# Minibinder variants against a DUF4258 domain-containing protein

The target is a DUF4258 domain-containing protein from Thermoproteaceae.

Target sequence: MCELTFHAEQRLRLRIYELKSSGVCIDDFEQEIIKAIEHACNGEYVNARNNQRILCMPINKCSNVMVIIIYTPIKYNGKKIKIITVIPTTKDKTIKRYCNYYKS

Starting binder: QKEIDEILSKIKNILAEAKKNGPDAPEKLFKKYMKLAKELLDLVESGKVDAKDISKITDLLDDIEELMFDFFFTYFIYQ

Structure prediction before any mutation:
């Protein structure tokens, strides 16, 4: 299984609170974020830079929300994929920063 | 409210210092950032923070993270 850093846990909690309190998404969407984390734990990514892999997955229940996951491959630590940050966001600047680097 | 404004001011100072130092002083900034981020999380979960202020906080944290991404990444791995 896959481990989140303390930072990734903090960012995720803040971002979920932000989305819920701003009214961007009122549905229960935490399970879709967990699914995205599992995809990253299985080695999925859409971008890579330096020794970092980046997965971007839209949330089905919140069409304007992209879940961005930055992780390091197992090779770097010799054991497990480590999730460095999890960013569920609606901010176009952030999405372009991480998700548009490689057009599919 | 006033606690949030104080924390936001401290985060803005970290951003300004990070822009000034770049990769040269990141461990000190990383530790300050982590401490302030924990304080913000505690306040947010207490229910005292408006949605508008949460968005400002996350915008600042995004800017700090992008500026220091490679160096913060290394510290996150080796905690």
């Amino acid at each position: 299984m896959c481990e989140l850093t303390f930072h990734a846990e903090q960012r995720l909690r803040l971002r979920i609170y932000e989305l819920k309190s701003s009214g961007v998404c009122i549905d229960d969407f935490e399970q879709e974020i967990i699914k995205a984390i599992e995809h990253a734990c299985n080695g999925e990514y859409v971008n890579a830079r330096n020794n970092q892999r980046i997965l971007c997955m839209p949330i089905n229940k919140c069409s304007n929300v992209m879940v961005i996951i930055i992780y390091t491959p197992i090779k770097y630590n010799g054991k497990k994929i480590k999730i460095i940050t999890v960013i569920p966001t609606t901010k176009d600047k952030t999405i372009k920063r991480y998700c548009n680097y490689y057009k599919s | 409210q006033k606690e949030i404004d104080e924390i936001l001011s401290k985060i803005k100072n970290i951003l300004a210092e990070a822009k000034k130092n770049g990769p040269d002083a990141p461990e000190k900034l990383f530790k300050k950032y982590m401490k302030l981020a924990k304080e913000l999380l505690d306040l947010v979960e207490s229910g005292k923070v408006d949605a508008k202020d949460i968005s400002k906080i996350t915008d600042l944290l995004d800017d700090i993270e992008e500026l220091m991404f490679d160096f913060f990444f290394t510290y996150f791995i080796y905690q």

All structures and binding outcomes here are computed predictions, with no experiments behind them.

## p.Ile77Val

The predicted effect of p.Ile77Val on binding is neutral. Near the end of binder helix 3, the smaller valine keeps the backbone hydrogen bond to target Lys82 and touches target Thr72. Binder Asp70 also gains a salt bridge to target Arg97, without evident benefit. The starting design remains the current lead.

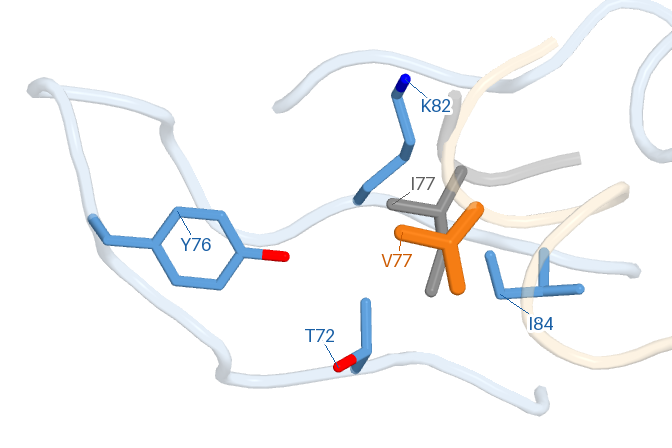
Binder p.Ile77Val, with the old side chain gray, the new one orange, and target Thr72, Tyr76, Lys82 and Ile84 blue. Only one of the repeated predictions is pictured each time, with dashes for its possible hydrogen bonds; only those that persist from model to model count as bonds in the text.

## p.Leu61Tyr + p.Phe69Met

For p.Leu61Tyr + p.Phe69Met, predicted affinity declines. In helix 3, Leu61 only grazes target Arg11 and Leu14, whereas tyrosine rests against both. Position 69 trades target Ile70 for Ile84, and binder Thr58 loses its hydrogen bond to target Lys91. These mixed changes do not clearly explain the decline.

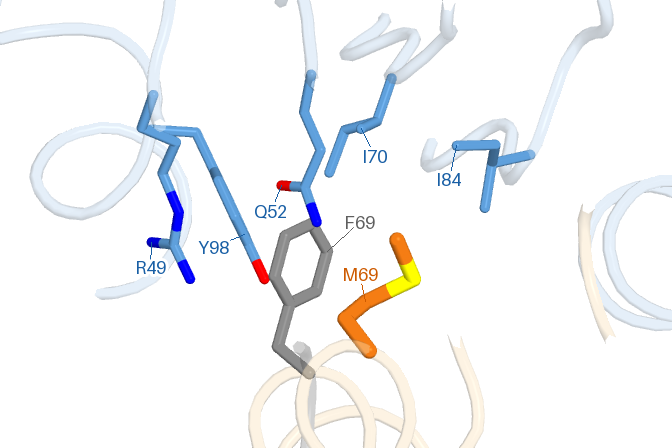
Binder p.Phe69Met near target Gln52, Ile70 and Ile84.

## p.Met34Asn + p.Val44Met + p.Phe73Trp

Were the binder to take on p.Met34Asn + p.Val44Met + p.Phe73Trp, the expected result would be weaker binding. Met44 preserves valine's contacts, but Asn34 loses target His7 and Trp73 loses target Ile84. Other losses include the salt bridge from binder Asp63 to target Lys93. Poorer packing may contribute, though no single mutation can be blamed.

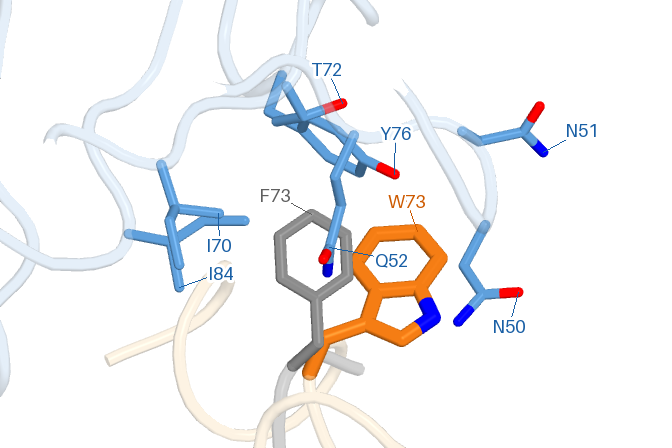
Binder p.Phe73Trp beside target Gln52 and Ile84.

## p.Leu41Asn + p.Thr58His + p.Ile77Phe

The computed call on p.Leu41Asn + p.Thr58His + p.Ile77Phe is unfavorable. In the current lead, binder Leu41 lies against target Gln10, Arg13 and Leu14, while binder Thr58 hydrogen bonds to target Glu18 and Lys91. Losing leucine's nonpolar surface or crowding position 58 could hurt, but the variant has no reliable bound model to check.

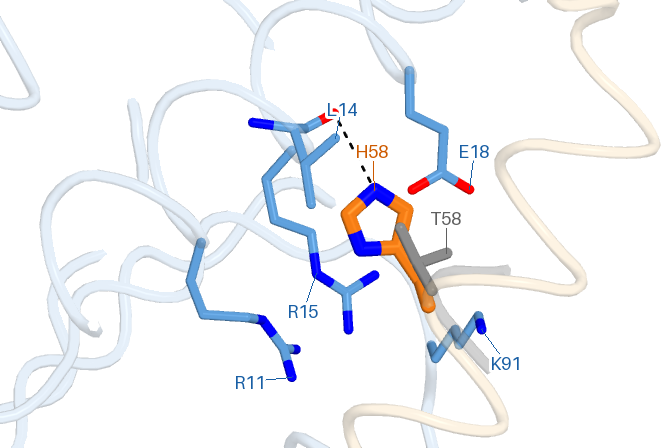
Binder p.Thr58His among target Arg15, Glu18 and Lys91.

## p.Asp62Arg

With p.Asp62Arg, modelled affinity falls sharply. Asp62, midway along binder helix 3, forms salt bridges with target Arg11 and Arg15. The variant cannot be placed with confidence, but a positive side chain would remove that pairing and probably repel both arginines.

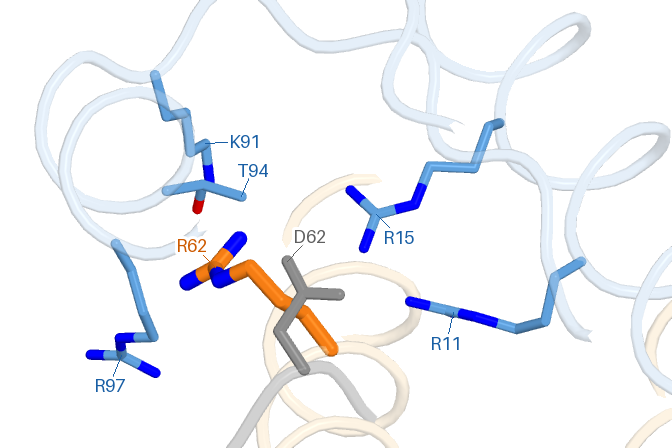
Binder p.Asp62Arg with target Arg11, Arg15 and Arg97.

## p.Val44Ile + p.Glu65Met

Adopting p.Val44Ile + p.Glu65Met would bring a large predicted loss of binding. Binder Val44 sits against target Leu14 and Tyr17, and binder Glu65 pairs with target Arg11. The new contacts are uncertain. Removing the charge seems more disruptive than slightly enlarging valine, although neither mutation is tested alone.

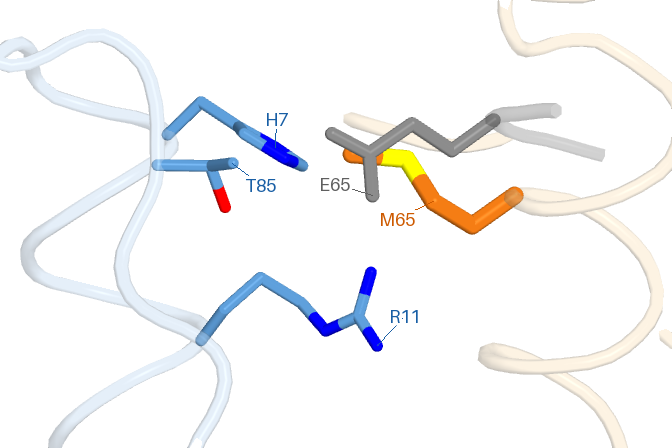
Binder p.Glu65Met near target His7, Arg11 and Thr85.

## p.Asp62Asn + p.Tyr78His

The prediction for p.Asp62Asn + p.Tyr78His is strongly unfavorable, and no dependable complex emerges. Asparagine has roughly aspartate's shape but cannot form its salt bridges to target Arg11 and Arg15, suggesting that the charge itself matters. Replacing binder Tyr78, which touches target Tyr76, may also contribute.

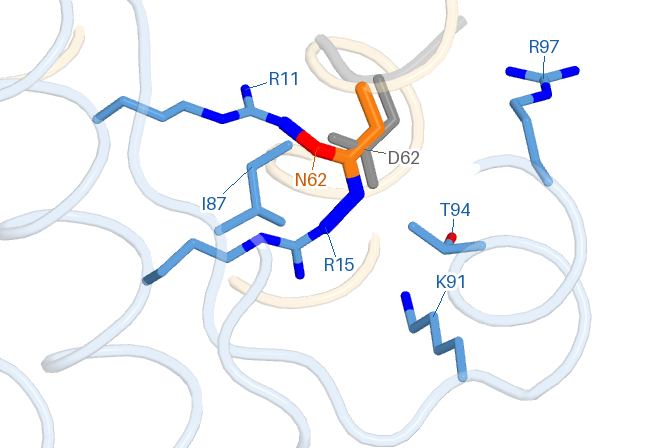
Binder p.Asp62Asn beside target Arg11 and Arg15.

## p.Glu45Asp + p.Phe69Val + p.Phe73Ile

For p.Glu45Asp + p.Phe69Val + p.Phe73Ile, predicted affinity holds steady. The shorter Asp45 in helix 2 still pairs with target Arg13, Ile73 retains target Gln52 and Ile84, and position 69 shifts from target Ile70 to Gln52. Both aromatic rings appear dispensable in this combination. The starting design is still the current lead.

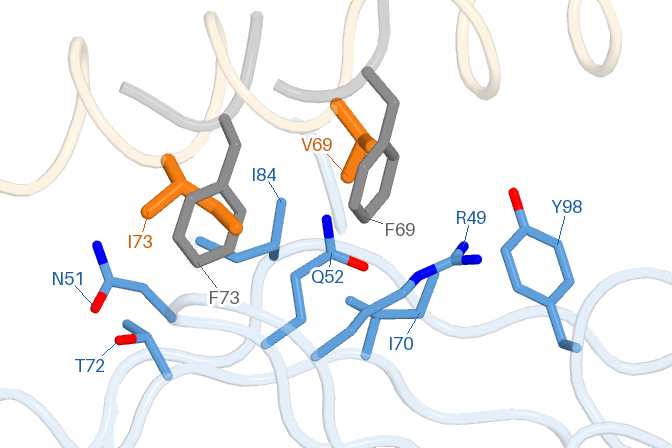
Binder p.Phe69Val + p.Phe73Ile with target Gln52, Ile70 and Ile84.

## p.Thr58Asn

Were the binder to carry p.Thr58Asn, binding would be expected to improve. Threonine at this helix 3 position hydrogen bonds to target Glu18 and Lys91. Asparagine keeps Glu18, gives up Lys91, and bonds to target Arg11 and the backbone of target Leu14, against which it also nestles. Its amide, both donor and acceptor, seems better matched to this polar site. This variant becomes the current lead.

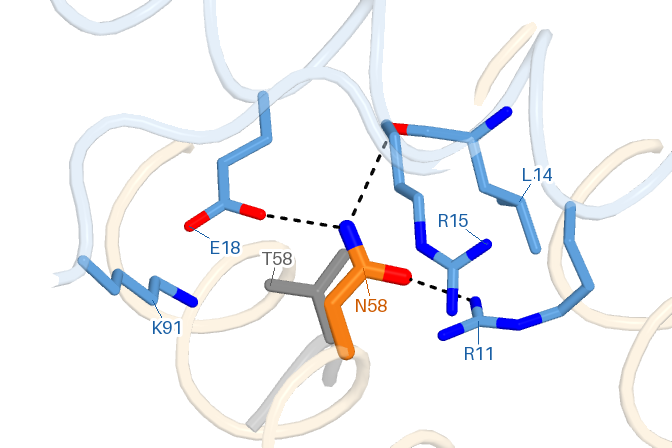
Binder p.Thr58Asn among target Arg11, Leu14 and Glu18.

## p.Ala37Ile + p.Glu66Tyr + p.Tyr78Leu

The computed call on p.Ala37Ile + p.Glu66Tyr + p.Tyr78Leu is favorable. In helix 2, Ala37 hardly reaches target Leu14, whereas isoleucine meets target Gln10 and Arg11. Tyr66 exchanges a salt bridge to target Arg97 for packing against target Arg49, Arg97 and Tyr98, plus a hydrogen bond to Arg49. Position 78 has no stable contact before or after. Added packing plausibly explains the gain, though credit cannot be divided. All three mutations join Asn58 in the current lead.

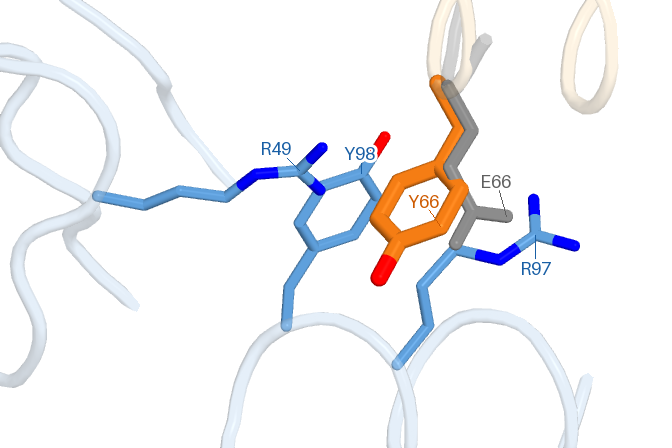
Binder p.Glu66Tyr beside target Arg49, Arg97 and Tyr98.

## p.Met34Asp

For p.Met34Asp, modelled affinity declines. Methionine in helix 2 covers target Phe6 and His7, while aspartate offers only a hydrogen bond to His7. Binder Glu65 also loses target Thr85. A short, charged side chain probably suits these rings less well than a flexible, nonpolar one.

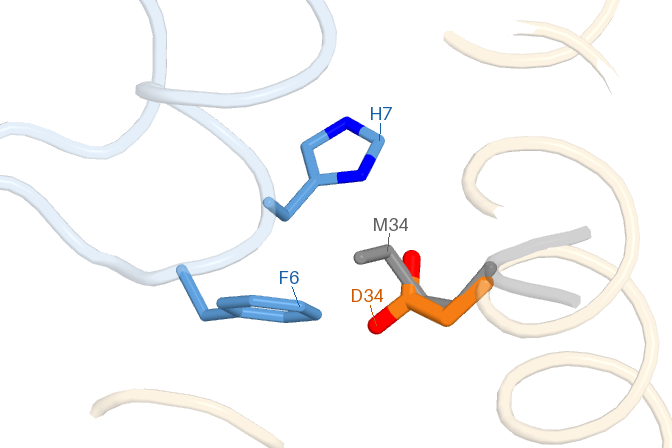
Binder p.Met34Asp next to target Phe6 and His7.

## p.Tyr33His

Taking on p.Tyr33His would leave predicted binding about the same. Tyr33 in helix 2 touches and hydrogen bonds to target His7, which the smaller histidine only brushes. That interaction appears to add little, and the current lead keeps tyrosine.

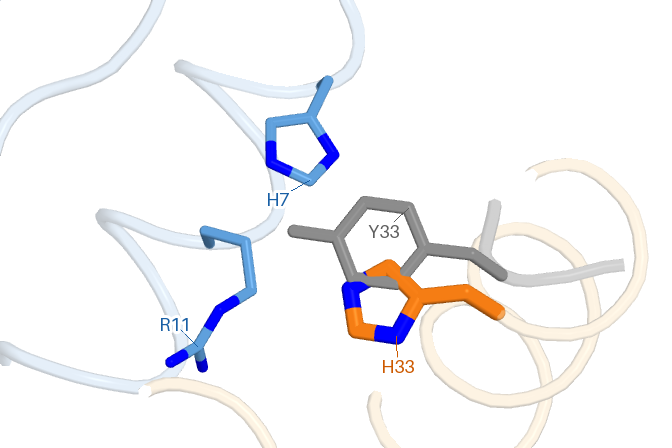
Binder p.Tyr33His near target His7 and Arg11.

## p.Asp62Trp

The predicted effect of p.Asp62Trp is strongly unfavorable. No trustworthy bound arrangement results, and tryptophan cannot replace the salt bridges to target Arg11 and Arg15. Bulk may hurt, but loss of negative charge is what it shares with the arginine and asparagine variants.

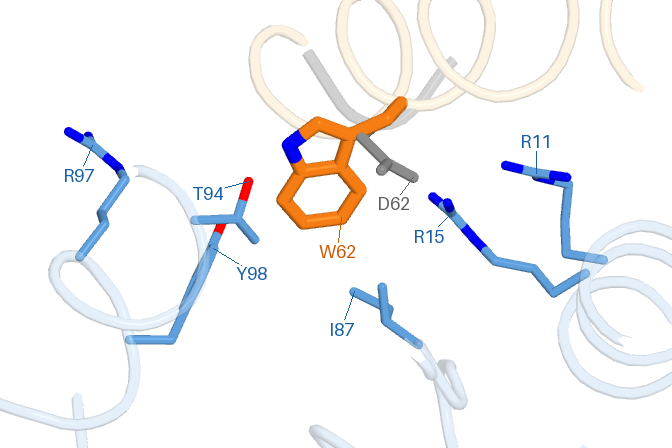
Binder p.Asp62Trp among target Arg11, Arg15 and Ile87.

## p.Ala51Glu + p.Phe69Gln + p.Asp70Gln

With p.Ala51Glu + p.Phe69Gln + p.Asp70Gln, computed affinity holds steady. Early in helix 3, Glu51 keeps target Ser21 and adds Ser22. Gln69 sheds phenylalanine's packing but retains the backbone hydrogen bond to target Gln52 and bonds to target Tyr98. Gln70 loses target Asn50. Gains and losses may cancel, and the current lead is unchanged.

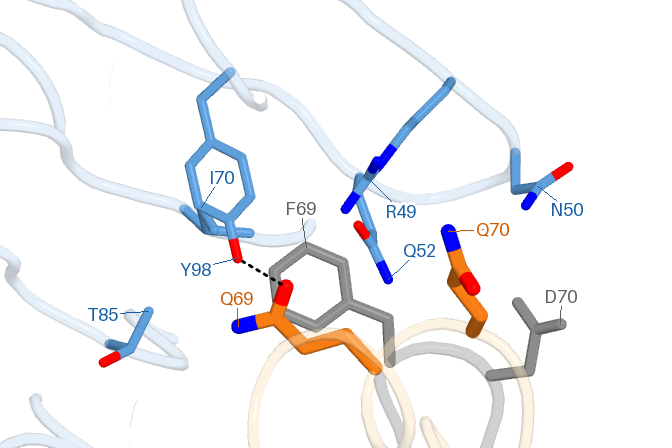
Binder p.Phe69Gln + p.Asp70Gln with target Asn50, Gln52 and Tyr98.

## p.Glu65Lys + p.Tyr66Trp

Were the binder to adopt p.Glu65Lys + p.Tyr66Trp, a large loss of binding would be expected. In the current lead, Glu65 forms salt bridges with target Arg11 and Arg15 and hydrogen bonds to target Thr85. Charge reversal is the likeliest problem, but without a credible bound model, crowding by Trp66 cannot be excluded.

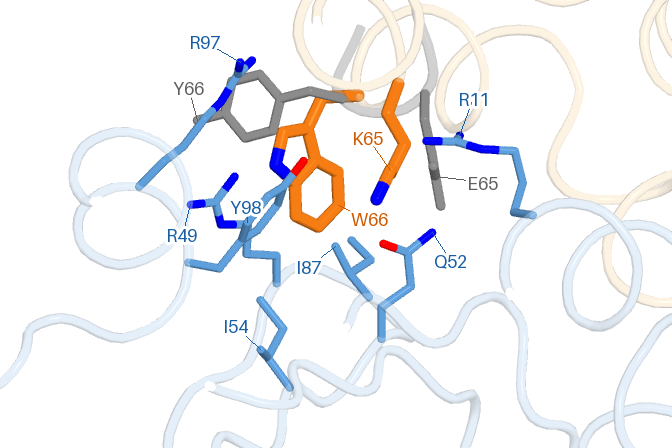
Binder p.Glu65Lys + p.Tyr66Trp near target Arg11, Arg49, Arg97 and Tyr98.

## p.Tyr66Phe

The modelled call on p.Tyr66Phe is neutral. Removing the hydroxyl ends contact with target Arg49, while the ring stays against target Arg97 and Tyr98. The ring therefore seems to matter more than the hydrogen bond. Tyr66 stays in the current lead.

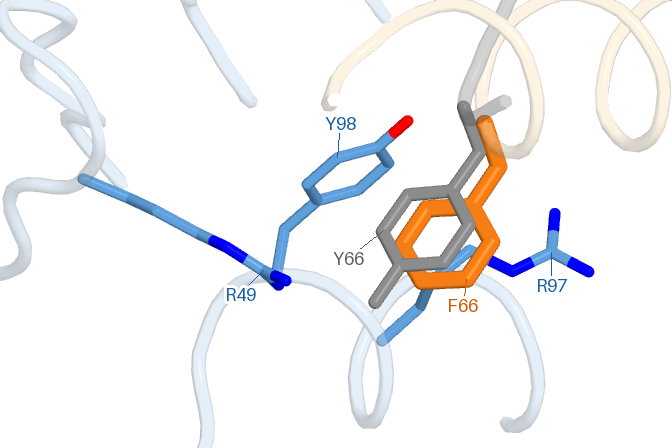
Binder p.Tyr66Phe beside target Arg49, Arg97 and Tyr98.

## p.Gln1Asn + p.Phe69Val

For p.Gln1Asn + p.Phe69Val, predicted affinity improves. Binder position 1 makes no lasting target contact in either form. Val69 loses the ring's packing but keeps the backbone hydrogen bond to target Gln52. Binder Thr74 now also bonds to Gln52, and binder Ile77 meets target Thr5 and His7. The smaller residue may let the end of helix 3 settle differently, though its effect is not isolated. Both mutations enter the current lead.

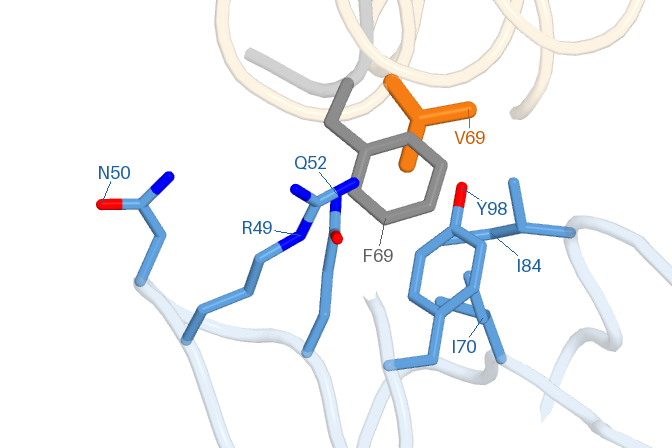
Binder p.Phe69Val among target Arg49, Gln52, Ile70 and Tyr98.

## p.Gln1Asn + p.Ala37Ile + p.Thr58Asn + p.Glu66Tyr + p.Phe69Val + p.Tyr78Leu

This combination is the best design overall, with a confidently modelled interface and far better predicted binding than the start.

Sequence: NKEIDEILSKIKNILAEAKKNGPDAPEKLFKKYMKLIKELLDLVESGKVDAKDISKINDLLDDIEYLMVDFFFTYFILQ

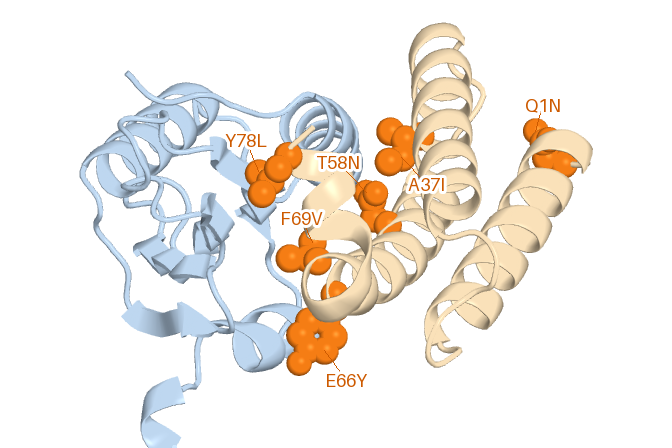
The whole complex, with the target pale blue, the binder pale orange and side chains that differ from the start as orange spheres.

The predictions favor acidic residues at binder positions 62 and 65, facing target Arg11 and Arg15. Every variant that removes either charge fares far worse, although only position 62 is tested alone. Nearby, they favor asparagine at 58, linking target Arg11, Leu14 and Glu18.

Along binder helix 2, the preferred designs are nonpolar at Met34, against target Phe6 and His7, and at Ile37 and Leu41, against the target helix bearing Gln10. In helix 3, they have an aromatic ring at 66, against target Arg97 and Tyr98, and a compact valine at 69. Apart from Met34, these preferences rest mainly on combined mutations.

Binder positions 33, 45 and 77 appear to tolerate modest substitutions. The changes to avoid are neutralizing or reversing the central acids and putting short polar side chains at position 34 or, less certainly, 41.